Researcher: The target is the late transcription coactivator, or possibly one domain of it: MIGNKTEVGLYIENLVASEGATYMEATLQWMDENSIDYAMLNKTVPRAILDKISDEAIKGNMLRPSVALEHSSSTTLDGFM

The starting binder is an antibody Fv: VH: QVQLQQSGAELVRPGTSVKISCKASGYTFTKYAMGWVKQRPGHGLEWIGDISPKDGDTNYNEKFKGKATLTADTSSSTAYMQLSSLTSEDSAVYFCATTRSLIQYWGQGTTLTVSS VL: DIQMTQSSSSFSVSLGDRTTITCKASEDIYAFLAWFQQKPGNAPRLLISGASRLQTGVPSRFSGSGSGKDYTLSITSLQTEDVATYYCQQQYSSPYTFGGGTKLEIK

Where do they meet?

Modeller: On a largely helical surface. The light chain covers a hydrophobic patch that includes target M24, L41, L50 and I53, while the heavy chain faces a polar stretch around target D32, S35 and D37. Both reach target Y38. Numbering is sequential along each chain. All structures and outcomes here are computed predictions, judged at the interface, rather than measurements.

Researcher: Heavy R100, in CDR-H3, forms a salt bridge with target D32. Which way does affinity move with R100N?

Modeller: Predicted affinity stays about level, so the starting design remains our template, the best so far. The asparagine only grazes target Y38. The salt bridge may add little, perhaps because pairing charges costs them favourable contact with water.

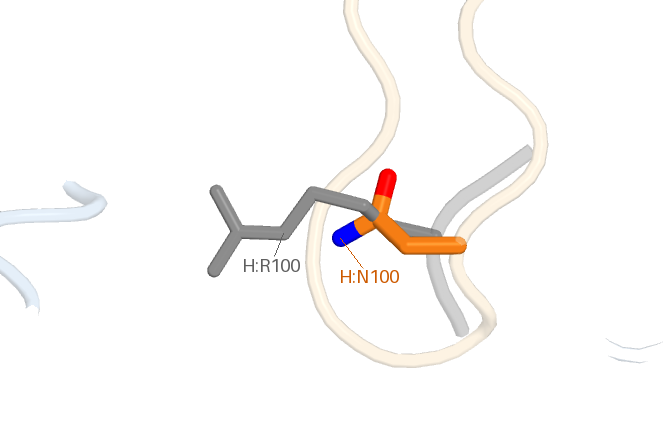
Heavy R100N, with the old binder laid onto the new pose, the old side chain gray and the new orange; target residues, blue elsewhere, are too distant to draw. Only one of the repeated predictions is pictured each time, with dashes for its possible hydrogen bonds; the text counts only contacts that most of the models share.

Researcher: Heavy Y32, in CDR-H1, rests against target S35. Is complex formation favoured or disfavoured by Y32I?

Modeller: Disfavoured, in the prediction, and no reliable pose emerges. A branched isoleucine may be a poor stand-in for the flat ring.

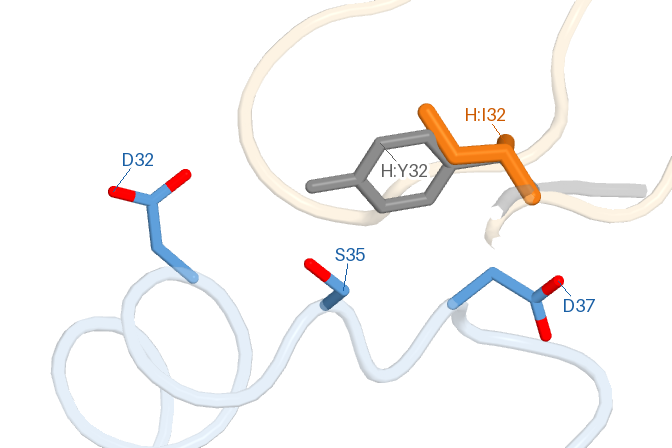
Heavy Y32I with target D32, S35 and D37.

Researcher: Light F32, in CDR-L1, nestles among target M24, T27, L41, L50 and I53. What happens to binding with F32L?

Modeller: Predicted binding decreases sharply, and the binder cannot be placed with confidence. Leucine is still hydrophobic, which suggests that the patch needs the ring's size and shape too.

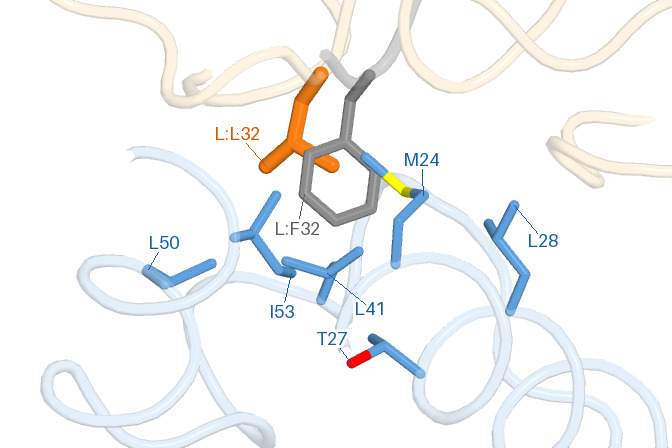
Light F32L with target M24, T27, L28, L41, L50 and I53.

Researcher: Heavy K31, in CDR-H1, lies against target S35 and hydrogen-bonds to it. How does K31R compare with the template?

Modeller: It probably matches it. Arginine keeps the bond to target S35 and adds one to the backbone of target D32, with no evident benefit. Either long, basic side chain seems acceptable, and lysine stays.

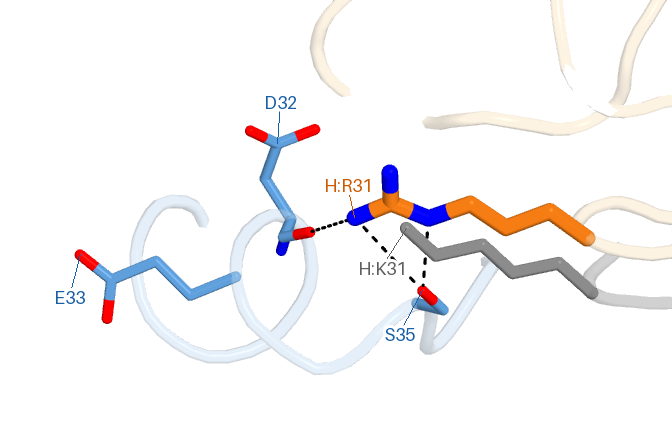
Heavy K31R with target D32, E33 and S35.

Researcher: Light S49, in the framework, just brushes target L28. Where does S49Q take the affinity?

Modeller: Steeply downward, by prediction. There is no dependable pose to inspect, but the longer glutamine may crowd the interface.

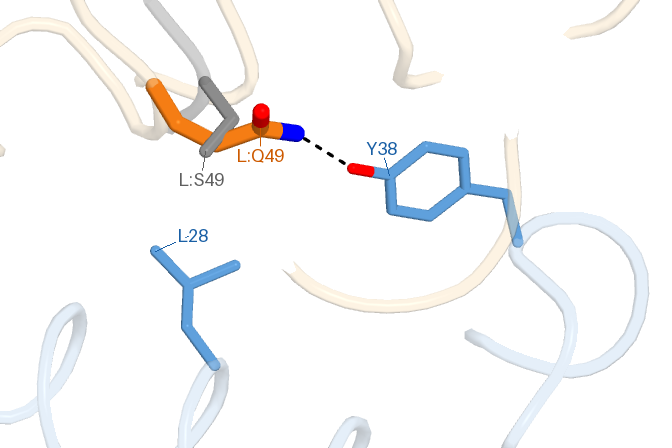
Light S49Q with target L28 and Y38.

Researcher: Does light F32V, replacing the ring on the target's hydrophobic patch, favour or disfavour the complex?

Modeller: It is predicted to disfavour it strongly, leaving the pose uncertain. Valine is smaller than leucine and presumably cannot span the patch either.

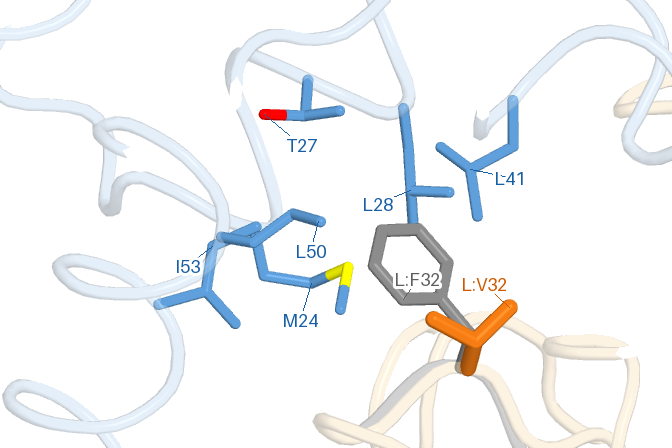
Light F32V laid onto the earlier design's pose, with target M24, T27, L28, L41, L50 and I53.

Researcher: Light Y30, in CDR-L1, hydrogen-bonds to target R47 and leans on target L50 and S54. What does Y30W do to binding?

Modeller: Modelled binding decreases greatly, with no settled pose. Tryptophan lacks the hydroxyl, and its larger ring may not fit.

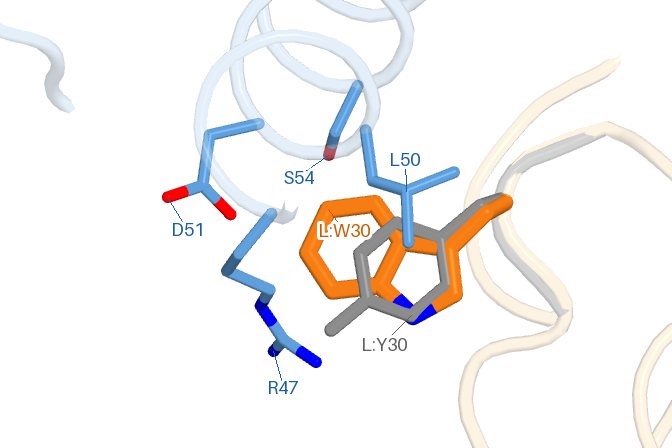
Light Y30W laid onto the earlier design's pose, with target R47, L50, D51 and S54.

Researcher: Evaluate light F32D, at the position contacting target M24, L41 and their neighbours.

Modeller: It probably underperforms the template by a wide margin. No trustworthy pose results, but putting a carboxylate against hydrophobic side chains is likely costly, on top of losing the ring.

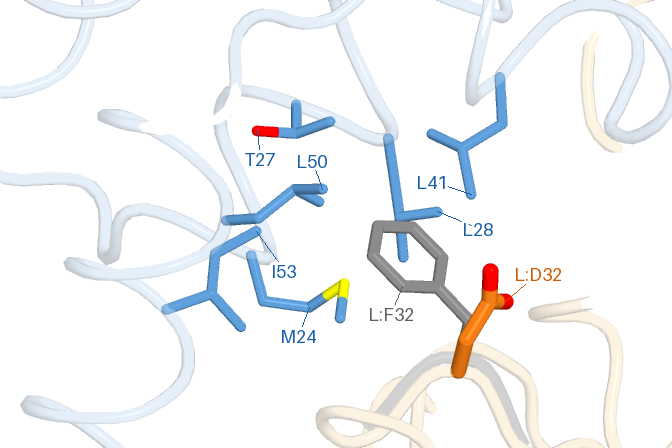
Light F32D laid onto the earlier design's pose, with target M24, T27, L28, L41, L50 and I53.

Researcher: Light Y30Q replaces the tyrosine touching target R47, L50 and S54. Which direction does affinity move?

Modeller: Far downward in the prediction, and the pose is unresolved. Glutamine can hydrogen-bond, but may offer target L50 too little nonpolar surface. The template is still the starting design.

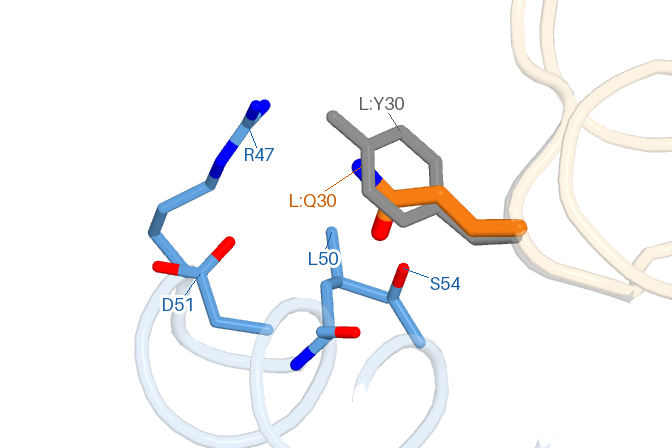
Light Y30Q laid onto the earlier design's pose, with target R47, L50, D51 and S54.

Researcher: Light Y96, in CDR-L3, sits against target Y38 and A39. Is complex formation favoured or disfavoured by Y96F?

Modeller: Strongly favoured, as computed, and this design becomes the template. Phenylalanine keeps both contacts, so the gain may come from no longer burying a hydroxyl.

Other contacts shift too. Light Y92 gains packing with target L41. Heavy K31 bonds to target S35 through its backbone, though it and heavy Y32 stop packing there. Target D37 loses its backbone bond from heavy A33 and comes near the like-charged heavy D50.

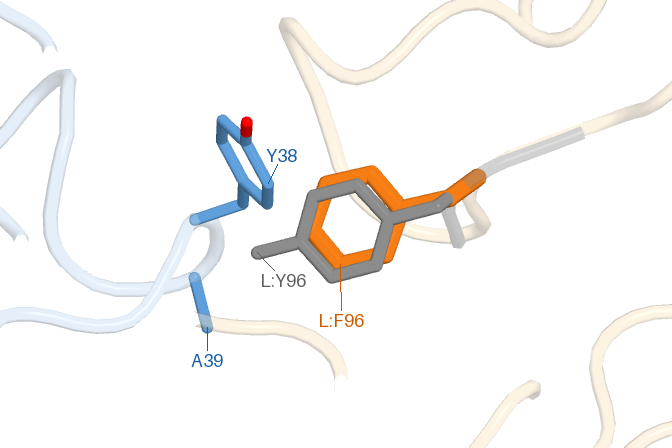
Light Y96F, with the old binder laid onto the new pose, beside target Y38 and A39.

Researcher: Light Y92, in CDR-L3, contacts target L41 and N42, with backbone and side-chain hydrogen bonds to the latter. What happens with Y92V?

Modeller: Expected binding decreases sharply, and no convincing pose remains. Valine cannot make the side-chain bond and probably lacks the reach for the same packing.

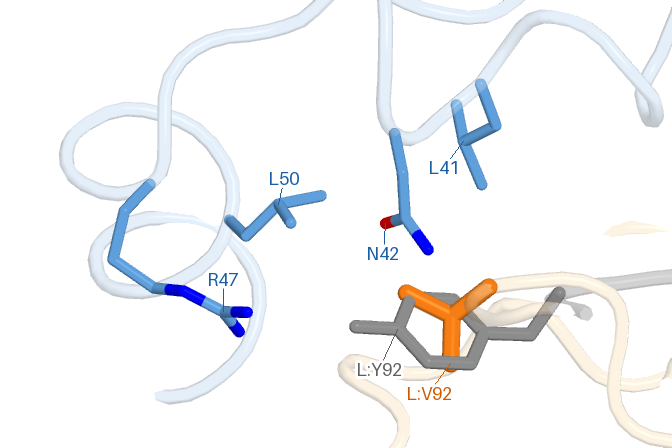
Light Y92V with target L41, N42, R47 and L50.

Researcher: Heavy A33, in CDR-H1, now has no consistent target contact. How does A33Y compare with the template?

Modeller: It probably outperforms it, and becomes the new template. The tyrosine lies against target D37. In CDR-H3, the backbones of heavy S101 and L102 and the serine's side chain gain hydrogen bonds to target D32. The ring may fill a gap and help seat that loop.

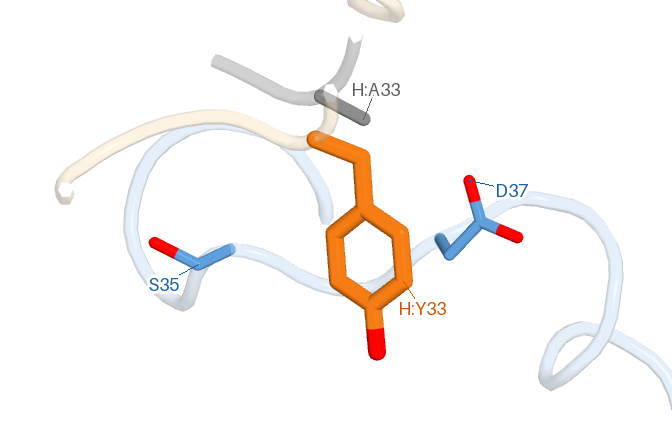
Heavy A33Y with target S35 and D37.

Researcher: Light Y30 still bonds to target R47 and touches target L50 and S54. Which way does affinity go with Y30V?

Modeller: Upward, by prediction, so the substitution joins the template. Valine gives up target R47 and S54, keeps target L50 and adds target I53. A compact hydrophobic group may suit this spot better than bulky tryptophan or polar glutamine. Those designs lack light Y96F and heavy A33Y, however, so the background may also matter.

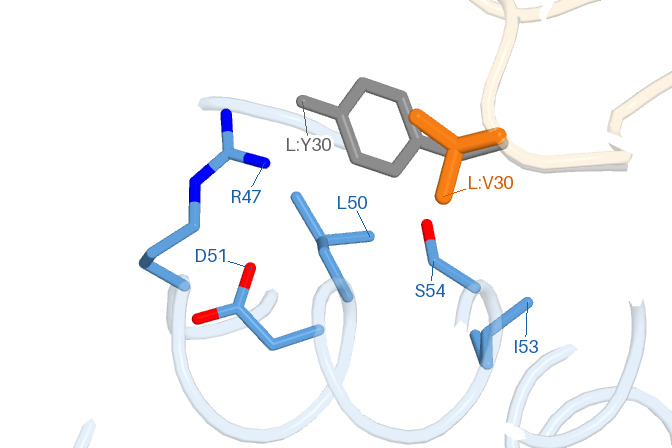
Light Y30V with target R47, L50, D51, I53 and S54.

Researcher: Light G50, in CDR-L2, makes only glancing contact with target M24 and L28. Does G50D favour or disfavour the complex?

Modeller: The modelled complex is strongly disfavoured. Aspartate presses on target M24 and the pose shifts. The light chain gains some packing, but heavy K31 loses its backbone bond to target S35, and heavy S101 loses both its packing with target L28 and its backbone bond to target D32. There is probably little room for a charged side chain beside this hydrophobic surface.

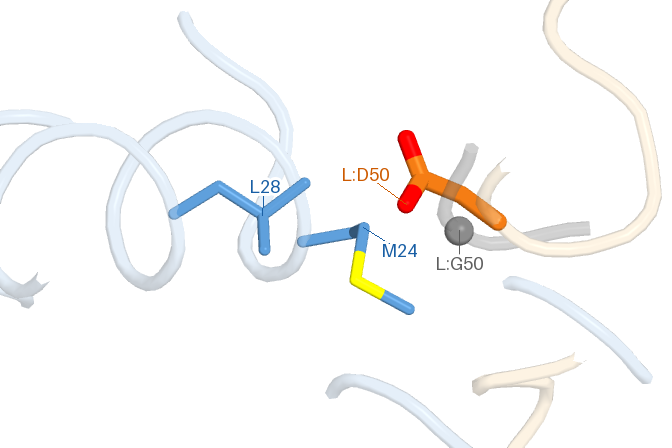
Light G50D with target M24 and L28.

Researcher: Heavy S101 touches target L28 and hydrogen-bonds to target D32. What happens to binding with S101T?

Modeller: Predicted binding stays put, and the template keeps serine. Threonine adds packing with target M31 and Y38, and its hydroxyl bonds to the backbone of target L28 instead of to target D32. Heavy L102 also loses its backbone bond to that aspartate, so gains and losses may cancel.

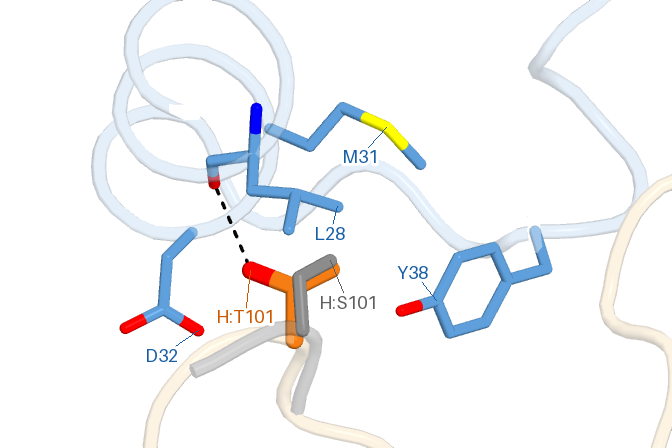
Heavy S101T with target L28, M31, D32 and Y38.

Researcher: In this template, light F32 contacts target M24, L41, L50 and I53. Evaluate F32T.

Modeller: It probably falls far short of the template, and its placement is uncertain. Threonine is small and partly polar, and like leucine, valine and aspartate it seems unable to replace the ring's broad face.

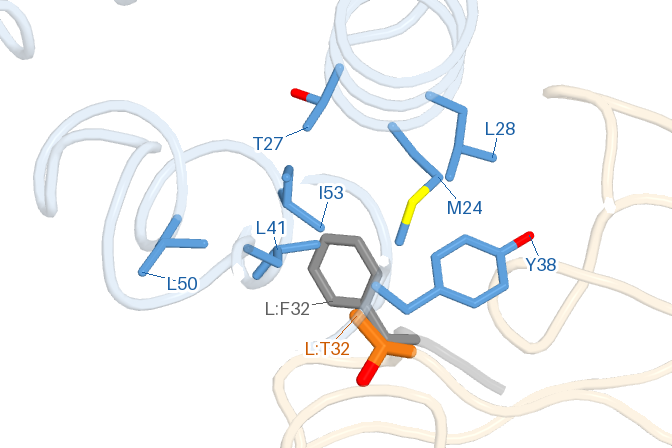
Light F32T with target M24, T27, L28, Y38, L41, L50 and I53.

Researcher: Which design is best overall?

Modeller: The one combining heavy A33Y with light Y30V/Y96F. It is predicted to bind far better than the start, with a confidently modelled interface: VH: QVQLQQSGAELVRPGTSVKISCKASGYTFTKYYMGWVKQRPGHGLEWIGDISPKDGDTNYNEKFKGKATLTADTSSSTAYMQLSSLTSEDSAVYFCATTRSLIQYWGQGTTLTVSS VL: DIQMTQSSSSFSVSLGDRTTITCKASEDIVAFLAWFQQKPGNAPRLLISGASRLQTGVPSRFSGSGSGKDYTLSITSLQTEDVATYYCQQQYSSPFTFGGGTKLEIK

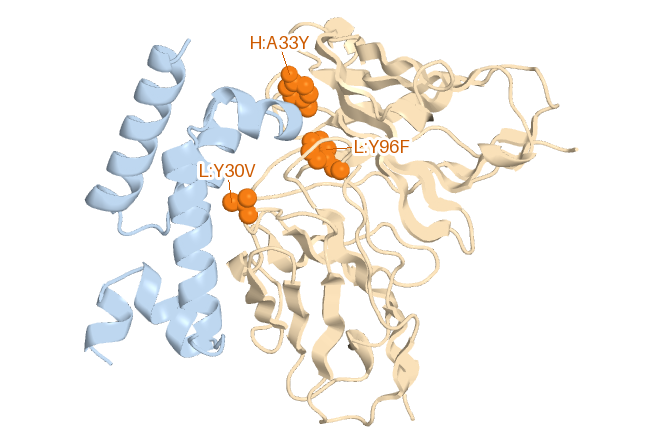
The whole final complex, with the target pale blue, the binder pale orange, and the side chains of heavy A33Y and light Y30V/Y96F as orange spheres.

Researcher: What does this target want from a binder?

Modeller: The predictions favour well-fitted hydrophobic packing from the light chain. That means phenylalanine at light 32 against target M24, L41, L50 and I53, with a compact valine beside it at light 30, at least in the improved background. They also favour tyrosine at light 92, which both packs and hydrogen-bonds at target N42, and a ring without a hydroxyl at light 96, against target Y38 and A39.

On the heavy chain, they favour tyrosine at 33 against target D37, with heavy S101 and L102 hydrogen-bonding to target D32. Heavy 31 tolerates arginine, heavy 100 asparagine and heavy 101 threonine, without gain.

They argue against trading the rings at light 32, light 92 or heavy 32 for smaller side chains, and against tryptophan or glutamine at light 30. Light 49 and 50, near target L28, appear best kept small, free of added polar bulk or charge.